Minibinder variants against a DsbA family protein

The surface covered by this binder lies on a DsbA family protein from Actinomycetota. It is made up mostly of loops, including the N-terminal stretch, with a few helical residues alongside, and it mixes hydrophobic side chains with threonines and arginines. The binder is a helical miniprotein of 85 residues. All structures and effects on binding described here are predicted by computer, and none has been measured in a laboratory.

Target sequence: MSAERLGSAPLPALRPEDHVRGPADGRLVVVYADFECPFCAAVEVRLRDLPLRIAFRHFPVTTSHPRAMAAACAAEAAHRQGAFWAMHDALFADQGRLDDPHLWARAERLGLDAAAFDADRRSEAVHARVSGDFRTGIRAGVVTTPTLFVDGHRHSGRPSAELWALLA

Starting binder sequence: MSKKKLKELKKMKKKLKKKVKYFRKNLSKDNPVYNNYKIMIATSEQVIQDDSEMDDFYDVVKEYLENVSIIHAFFRKEVEEARRQ

Here is the predicted structure of the unmutated complex.
Amino acid sequence: MSAERLGSAPLPALRPEDHVRGPADGRLVVVYADFECPFCAAVEVRLRDLPLRIAFRHFPVTTSHPRAMAAACAAEAAHRQGAFWAMHDALFADQGRLDDPHLWARAERLGLDAAAFDADRRSEAVHARVSGDFRTGIRAGVVTTPTLFVDGHRHSGRPSAELWALLA
Amino acid sequence: MSKKKLKELKKMKKKLKKKVKYFRKNLSKDNPVYNNYKIMIATSEQVIQDDSEMDDFYDVVKEYLENVSIIHAFFRKEVEEARRQ
């Protein structure tokens, strides 16, 4: 083992387990977001319409958003059945309905095995995955949501007009 | 985690609590970065409330404390500019 090579300092490196969508040759945007954060919902809608390679990471702000952890766990449970992005979009589309019955209803509408979904979203393994993302965000300098990492730079909070122009 | 690192972790959490107290004094709805300040306070409280005693969490808290200081300086400048209107 020789000396470890350092990657780009403020940009979190992609992991095999990251949830990624968009064209493989698109500009990479790593998003730390909270399913109860209204600014995150607005940003995710705009990002979806751009030709970007988007990696999503959980950053549930549980002291302010009582359902953020449960929503994040629901997205990971859907991931186990191949439906991460469908659930992600469904959660942001109706942020007022994140209680357990509405999480279950989303799984049913997506055609998921609802019993497996319910067991998985309550599991320690799923919770640990979400908490792991949160800790990577903290180490990368995330202090608010949304936070976007683009071209080695951290953009905290509501993206500026300059950032939107760059991403277009 | 060693007993020395645990003691230092508790001290770092106390420093973060003091910063949160200061942040709350500057929290105002006519602040152009009100939502960012609000979420920064909530995130700081979440870090304070996490009782992990693992070595990697010591580094998480240390790094968070540094990053909050940098981001707070940016938010303070915007708050001060808003107050001059």
């Amino acid at each position: 083992m020789s000396a470890e090579r350092l990657g780009s300092a403020p940009l979190p490196a992609l992991r095999p387990e990251d949830h990624v969508r968009g064209p493989a040759d698109g500009r990479l945007v790593v998003v730390y977001a909270d399913f109860e954060c209204p600014f995150c919902a607005a940003v995710e809608v705009r990002l979806r319409d751009l030709p970007l390679r988007i990696a999503f990471r959980h950053f549930p702000v549980t002291t302010s958003h009582p359902r953020a952890m449960a929503a994040a766990c629901a997205a990971e449970a859907a991931h186990r059945q191949g439906a991460f992005w469908a659930m992600h979009d469904a959660l942001f589309a109706d942020q007022g309905r994140l209680d357990d019955p509405h999480l279950w209803a989303r799984a049913e509408r997506l055609g998921l095995d609802a019993a497996a979904f319910d067991a998985d979203r309550r599991s320690e393994a799923v919770h640990a995955r979400v908490s792991g993302d949160f800790r990577t965000g903290i180490r990368a300098g995330v202090v608010t949501t949304p936070t976007l990492f683009v071209d080695g730079h951290r953009h905290s909070g509501r993206p500026s007009a300059e950032l939107w122009a760059l991403l277009a | 985690m060693s007993k020395k690192k645990l003691k230092e972790l508790k001290k770092m959490k106390k420093k973060l609590k003091k910063k949160v107290k200061y942040f709350r004094k500057n929290l105002s709805k006519d602040n152009p970065v009100y939502n960012n300040y609000k979420i920064m306070i909530a995130t700081s409280e979440q870090v304070i409330q996490d009782d992990s005693e693992m070595d990697d969490f010591y580094d998480v808290v240390k790094e968070y404390l540094e990053n909050v200081s940098i981001i707070h300086a940016f938010f303070r400048k915007e708050v001060e500019e808003a107050r001059r209107q």

Each step makes one mutation in the binder and is compared with the current lead, which at first is the starting design.

The first step, Y64R, replaces a tyrosine in binder helix 3 that lies against target I138 and V143. The mutation is predicted to diminish binding greatly. The variant cannot be placed on the target with confidence, so its contacts are unknown. A charged side chain is probably a poor substitute for an aromatic ring on this hydrophobic patch.

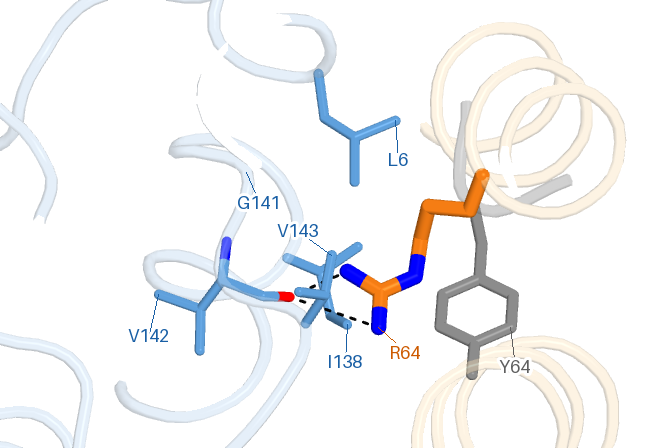
Y64R near target I138 and V143, with the old side chain in gray, the new one in orange and target residues in blue. Each close-up shows one of several predicted models, with close polar atoms joined by dashes; only those that persist from model to model count as bonds in the text.

V33D changes a binder loop valine that has no consistent contact with the target. It is predicted to boost binding greatly, and the variant becomes the current lead. The aspartate rests against target M1. Its negative charge may suit a region that holds the positive N-terminus and R5 of the target.

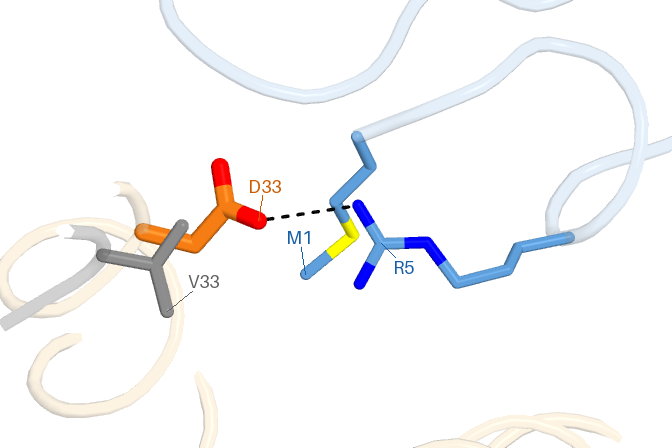
V33D beside target M1 and R5.

D33F exchanges that aspartate, which touches target M1, for phenylalanine. This is predicted to diminish binding sharply, so D33 stays. The ring still reaches M1, which suggests that the charge or polarity of aspartate matters more than contact alone.

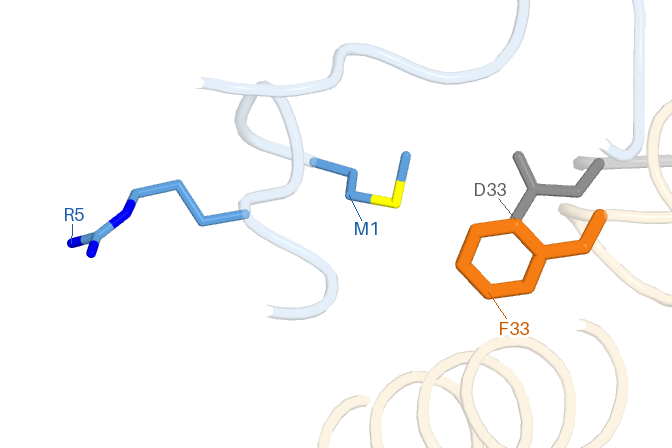
D33F with target M1 and R5.

In binder helix 2, Y37E replaces a tyrosine that touches target M1 and hydrogen-bonds to target R5. Predicted binding is about the same, and the current lead keeps Y37. The glutamate finds no lasting partner, and binder N36 loses its backbone hydrogen bond to target T144. New contacts of binder T43 with target V143 and binder F75 with target S156 may offset these losses.

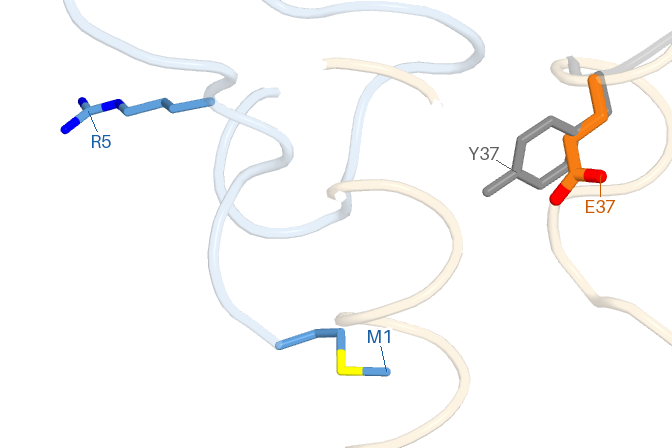
Y37E near target M1 and R5.

F74D puts aspartate in place of a helix 3 phenylalanine that leans on target R5. The mutation is predicted to boost binding and joins V33D in the current lead. D74 makes no consistent contact in this model, so direct contacts do not explain the gain. A longer-range attraction to R5 is one possibility.

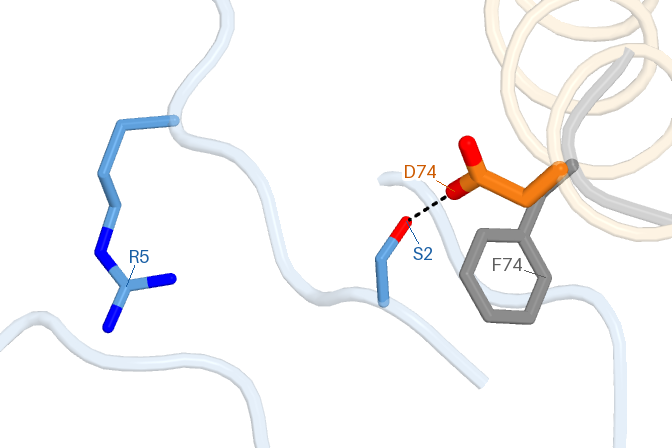
F74D with target S2 and R5.

N35S shortens a helix 2 asparagine that sits against target F39. The prediction is for little change in binding, and N35 is retained. Serine touches the same ring, so either small polar residue seems to serve.

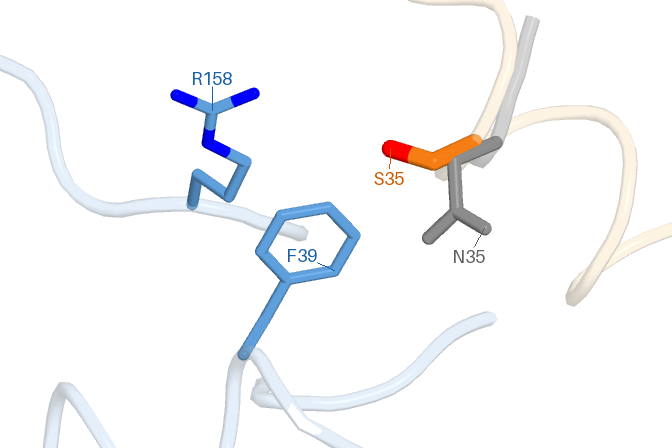
N35S near target F39 and R158.

Binder E63, in helix 3, lies along target R139 and forms a salt bridge with it. The mutation E63Y is predicted to diminish binding by a wide margin and is dropped. The tyrosine touches target S8, A9 and P10 as well as R139, but cannot form the salt bridge. The broader contact apparently does not repay the lost charge pair.

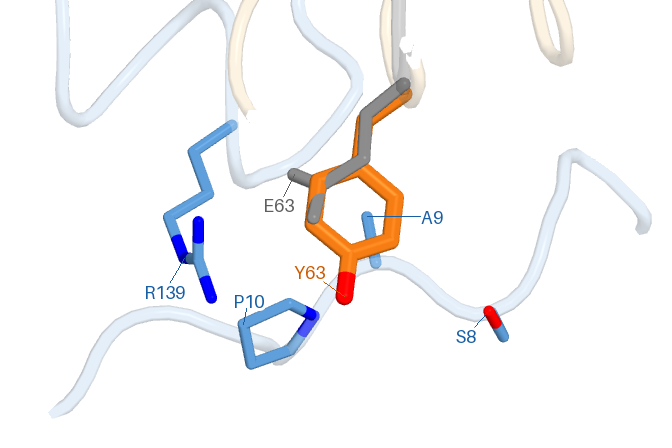
E63Y among target S8, A9, P10 and R139.

E45Y replaces a helix 2 glutamate that rests on target T63. Binding is expected to stay much the same, and the current lead stands. The tyrosine only grazes T63, and binder T43 loses a hydrogen bond to the backbone of target V143. Neither interaction appears decisive.

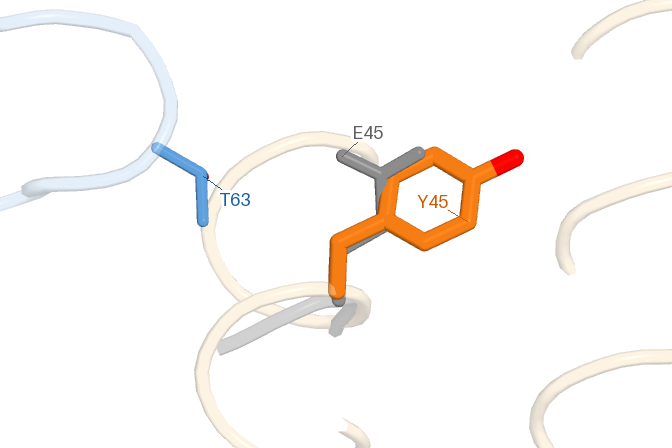
E45Y beside target T63.

One turn along the same helix, Q49L changes a glutamine that only brushes target T63. It leaves predicted binding about level and is not kept. Leucine makes equally faint contact, as might be expected at the rim of an interface. Elsewhere, binder D33 gains contact with target M1, and binder D56 and D74 form salt bridges with target R135 and R5, respectively, with no evident net benefit.

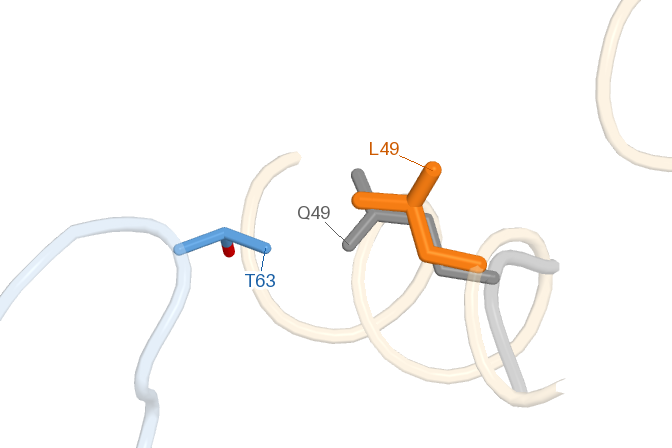
Q49L beside target T63.

N36S alters a helix 2 asparagine that touches target M1 and hydrogen-bonds through its backbone to target T144. Predicted binding hardly moves, so N36 remains. Serine gives up M1 but keeps the backbone bond, which may explain the tolerance. This model also gains contact between binder D33 and target M1, and a salt bridge between binder D74 and target R5.

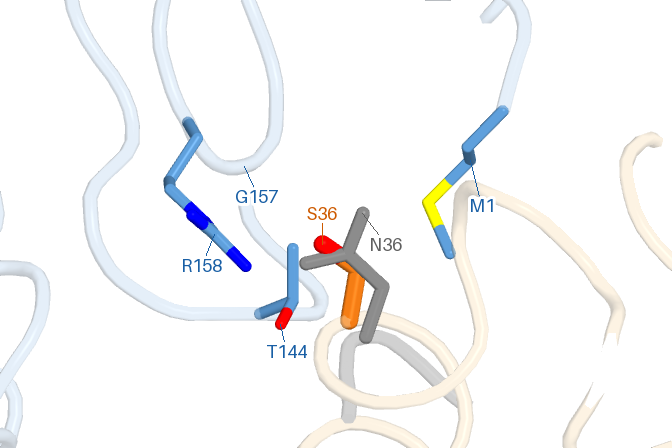
N36S with target M1, T144, G157 and R158.

D33L returns to the loop aspartate, which in this comparison only skims target M1. Leucine is predicted to diminish binding and is set aside. It has no consistent target contact, and binder Q46 loses a hydrogen bond to target T62. As with valine and phenylalanine, a hydrophobic side chain seems unable to stand in for the carboxylate.

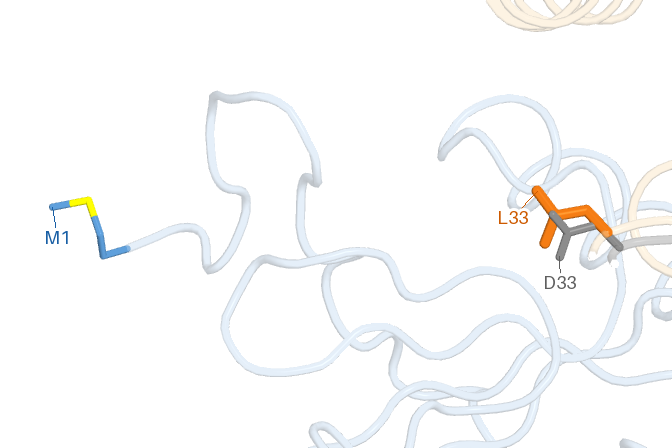
D33L near target M1.

T43I changes a helix 2 threonine that contacts target F59 and F134 and hydrogen-bonds to the backbone of target V143. The mutation is predicted to boost binding and enters the current lead alongside V33D and F74D. Isoleucine nestles among target F59, V61, V143 and T144, and filling this largely hydrophobic site probably outweighs the lost hydrogen bond. Binder D56 also gains a salt bridge with target R135, while binder I39 and Y64 lose contact with target V61 and V143, respectively.

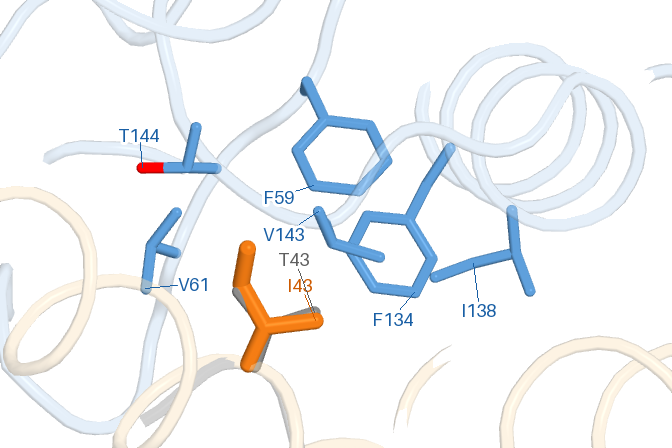
T43I among target F59, V61, F134, I138, V143 and T144.

S52R places arginine at a binder loop serine that lightly touches target R135. The change is predicted to diminish binding, and S52 is kept. The new positive charge sits close to R135, which loses its salt bridge with binder D50 and its contact with binder F57. Repulsion is the likely cause, and renewed contact between binder Y64 and target V143 does not appear to compensate.

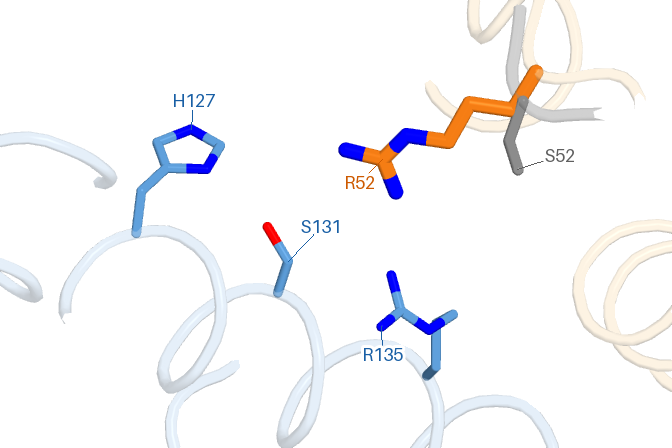
S52R near target H127, S131 and R135.

Binder Q46, in helix 2, hydrogen-bonds to the backbone of target P60 and T62 and lies against target V61, T62 and F134. Q46Y is predicted to diminish binding severely, leaving the current lead unchanged. Of those partners the tyrosine keeps only F134, probably because its ring cannot reproduce the amide's bonds to the loop. The salt bridges from binder D56 and E63 to target R135 and R139 also disappear, although D56 gains a backbone hydrogen bond to R139 and binder Y64 touches target V143.

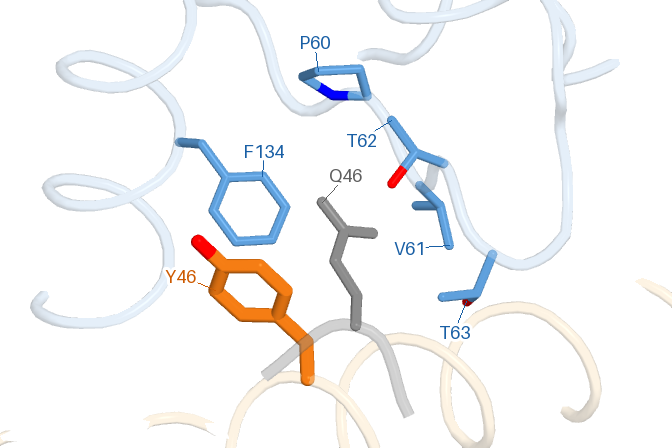
Q46Y with target P60, V61, T62, T63 and F134.

N36D puts a negative charge at the asparagine that contacts target M1 and bonds through its backbone to target T144. No appreciable change in binding is predicted, and the mutation is not carried forward. Aspartate still touches M1 and hydrogen-bonds to T144. Taken with N36S, this suggests that the position accepts a range of small polar residues.

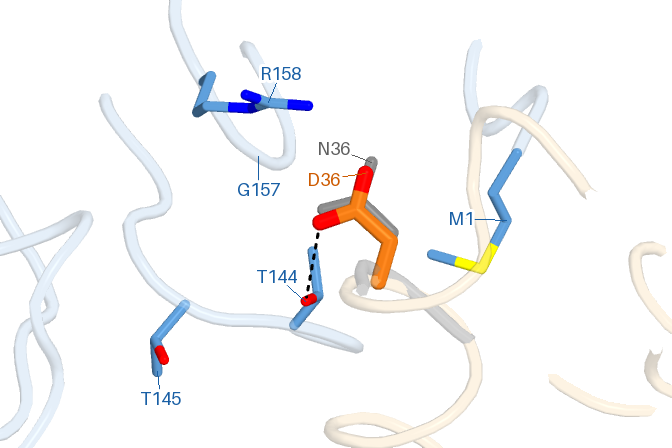
N36D with target M1, T144, T145, G157 and R158.

D33T substitutes threonine for the loop aspartate, which here touches target M1 and hydrogen-bonds to its backbone. The mutation is predicted to diminish binding greatly, so D33 is retained. Threonine makes no lasting target contact. Binder N35 and V60 also lose contact with target F39 and R135, respectively, and binder N36 loses its backbone bond to target T144. Since this polar residue falls short along with the hydrophobic ones, the negative charge is probably what counts.

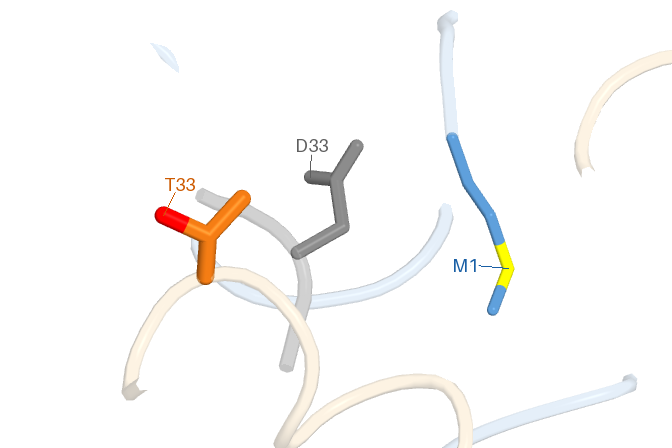
D33T near target M1.

The best design of the series carries V33D, T43I and F74D. Together they are predicted to boost binding greatly over the starting design, and the interface is modelled with confidence.

Final binder sequence: MSKKKLKELKKMKKKLKKKVKYFRKNLSKDNPDYNNYKIMIAISEQVIQDDSEMDDFYDVVKEYLENVSIIHADFRKEVEEARRQ

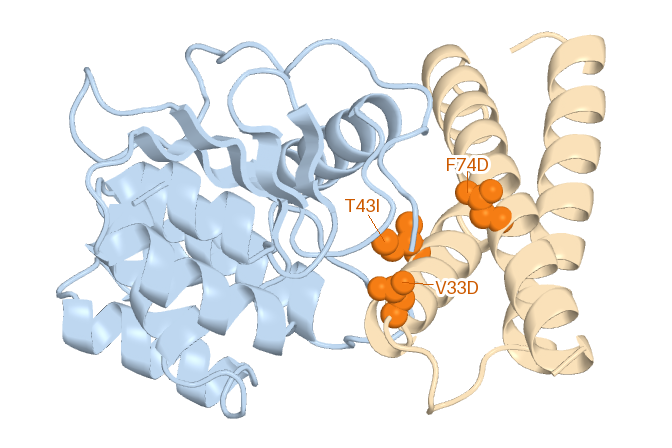
The final complex, with the target in pale blue, the binder in pale orange and the side chains changed by V33D, T43I and F74D as orange spheres.

Against this target, the predictions favor a hydrophobic center supported by specific polar contacts. Binder position 43 does better with isoleucine than threonine against target F59, V61 and V143, and position 64 favors tyrosine over arginine beside target I138. Position 46 favors glutamine, whose amide can bond to the backbone of target P60 and T62.

Around that center, the predictions favor acidic side chains facing the target's positive groups. These are aspartate at binder position 33 by the target's N-terminus, glutamate at 63 paired with target R139, and aspartate at 74, which pairs with target R5 in the final model, though not in every model. Binder positions 35, 36, 37, 45 and 49 tolerate the mutations tried, without predicted gain. The changes to avoid are arginine on the hydrophobic patch or next to target R135, uncharged residues at 33, and aromatic rings that displace the hydrogen bonds at 46 or the salt bridge at 63.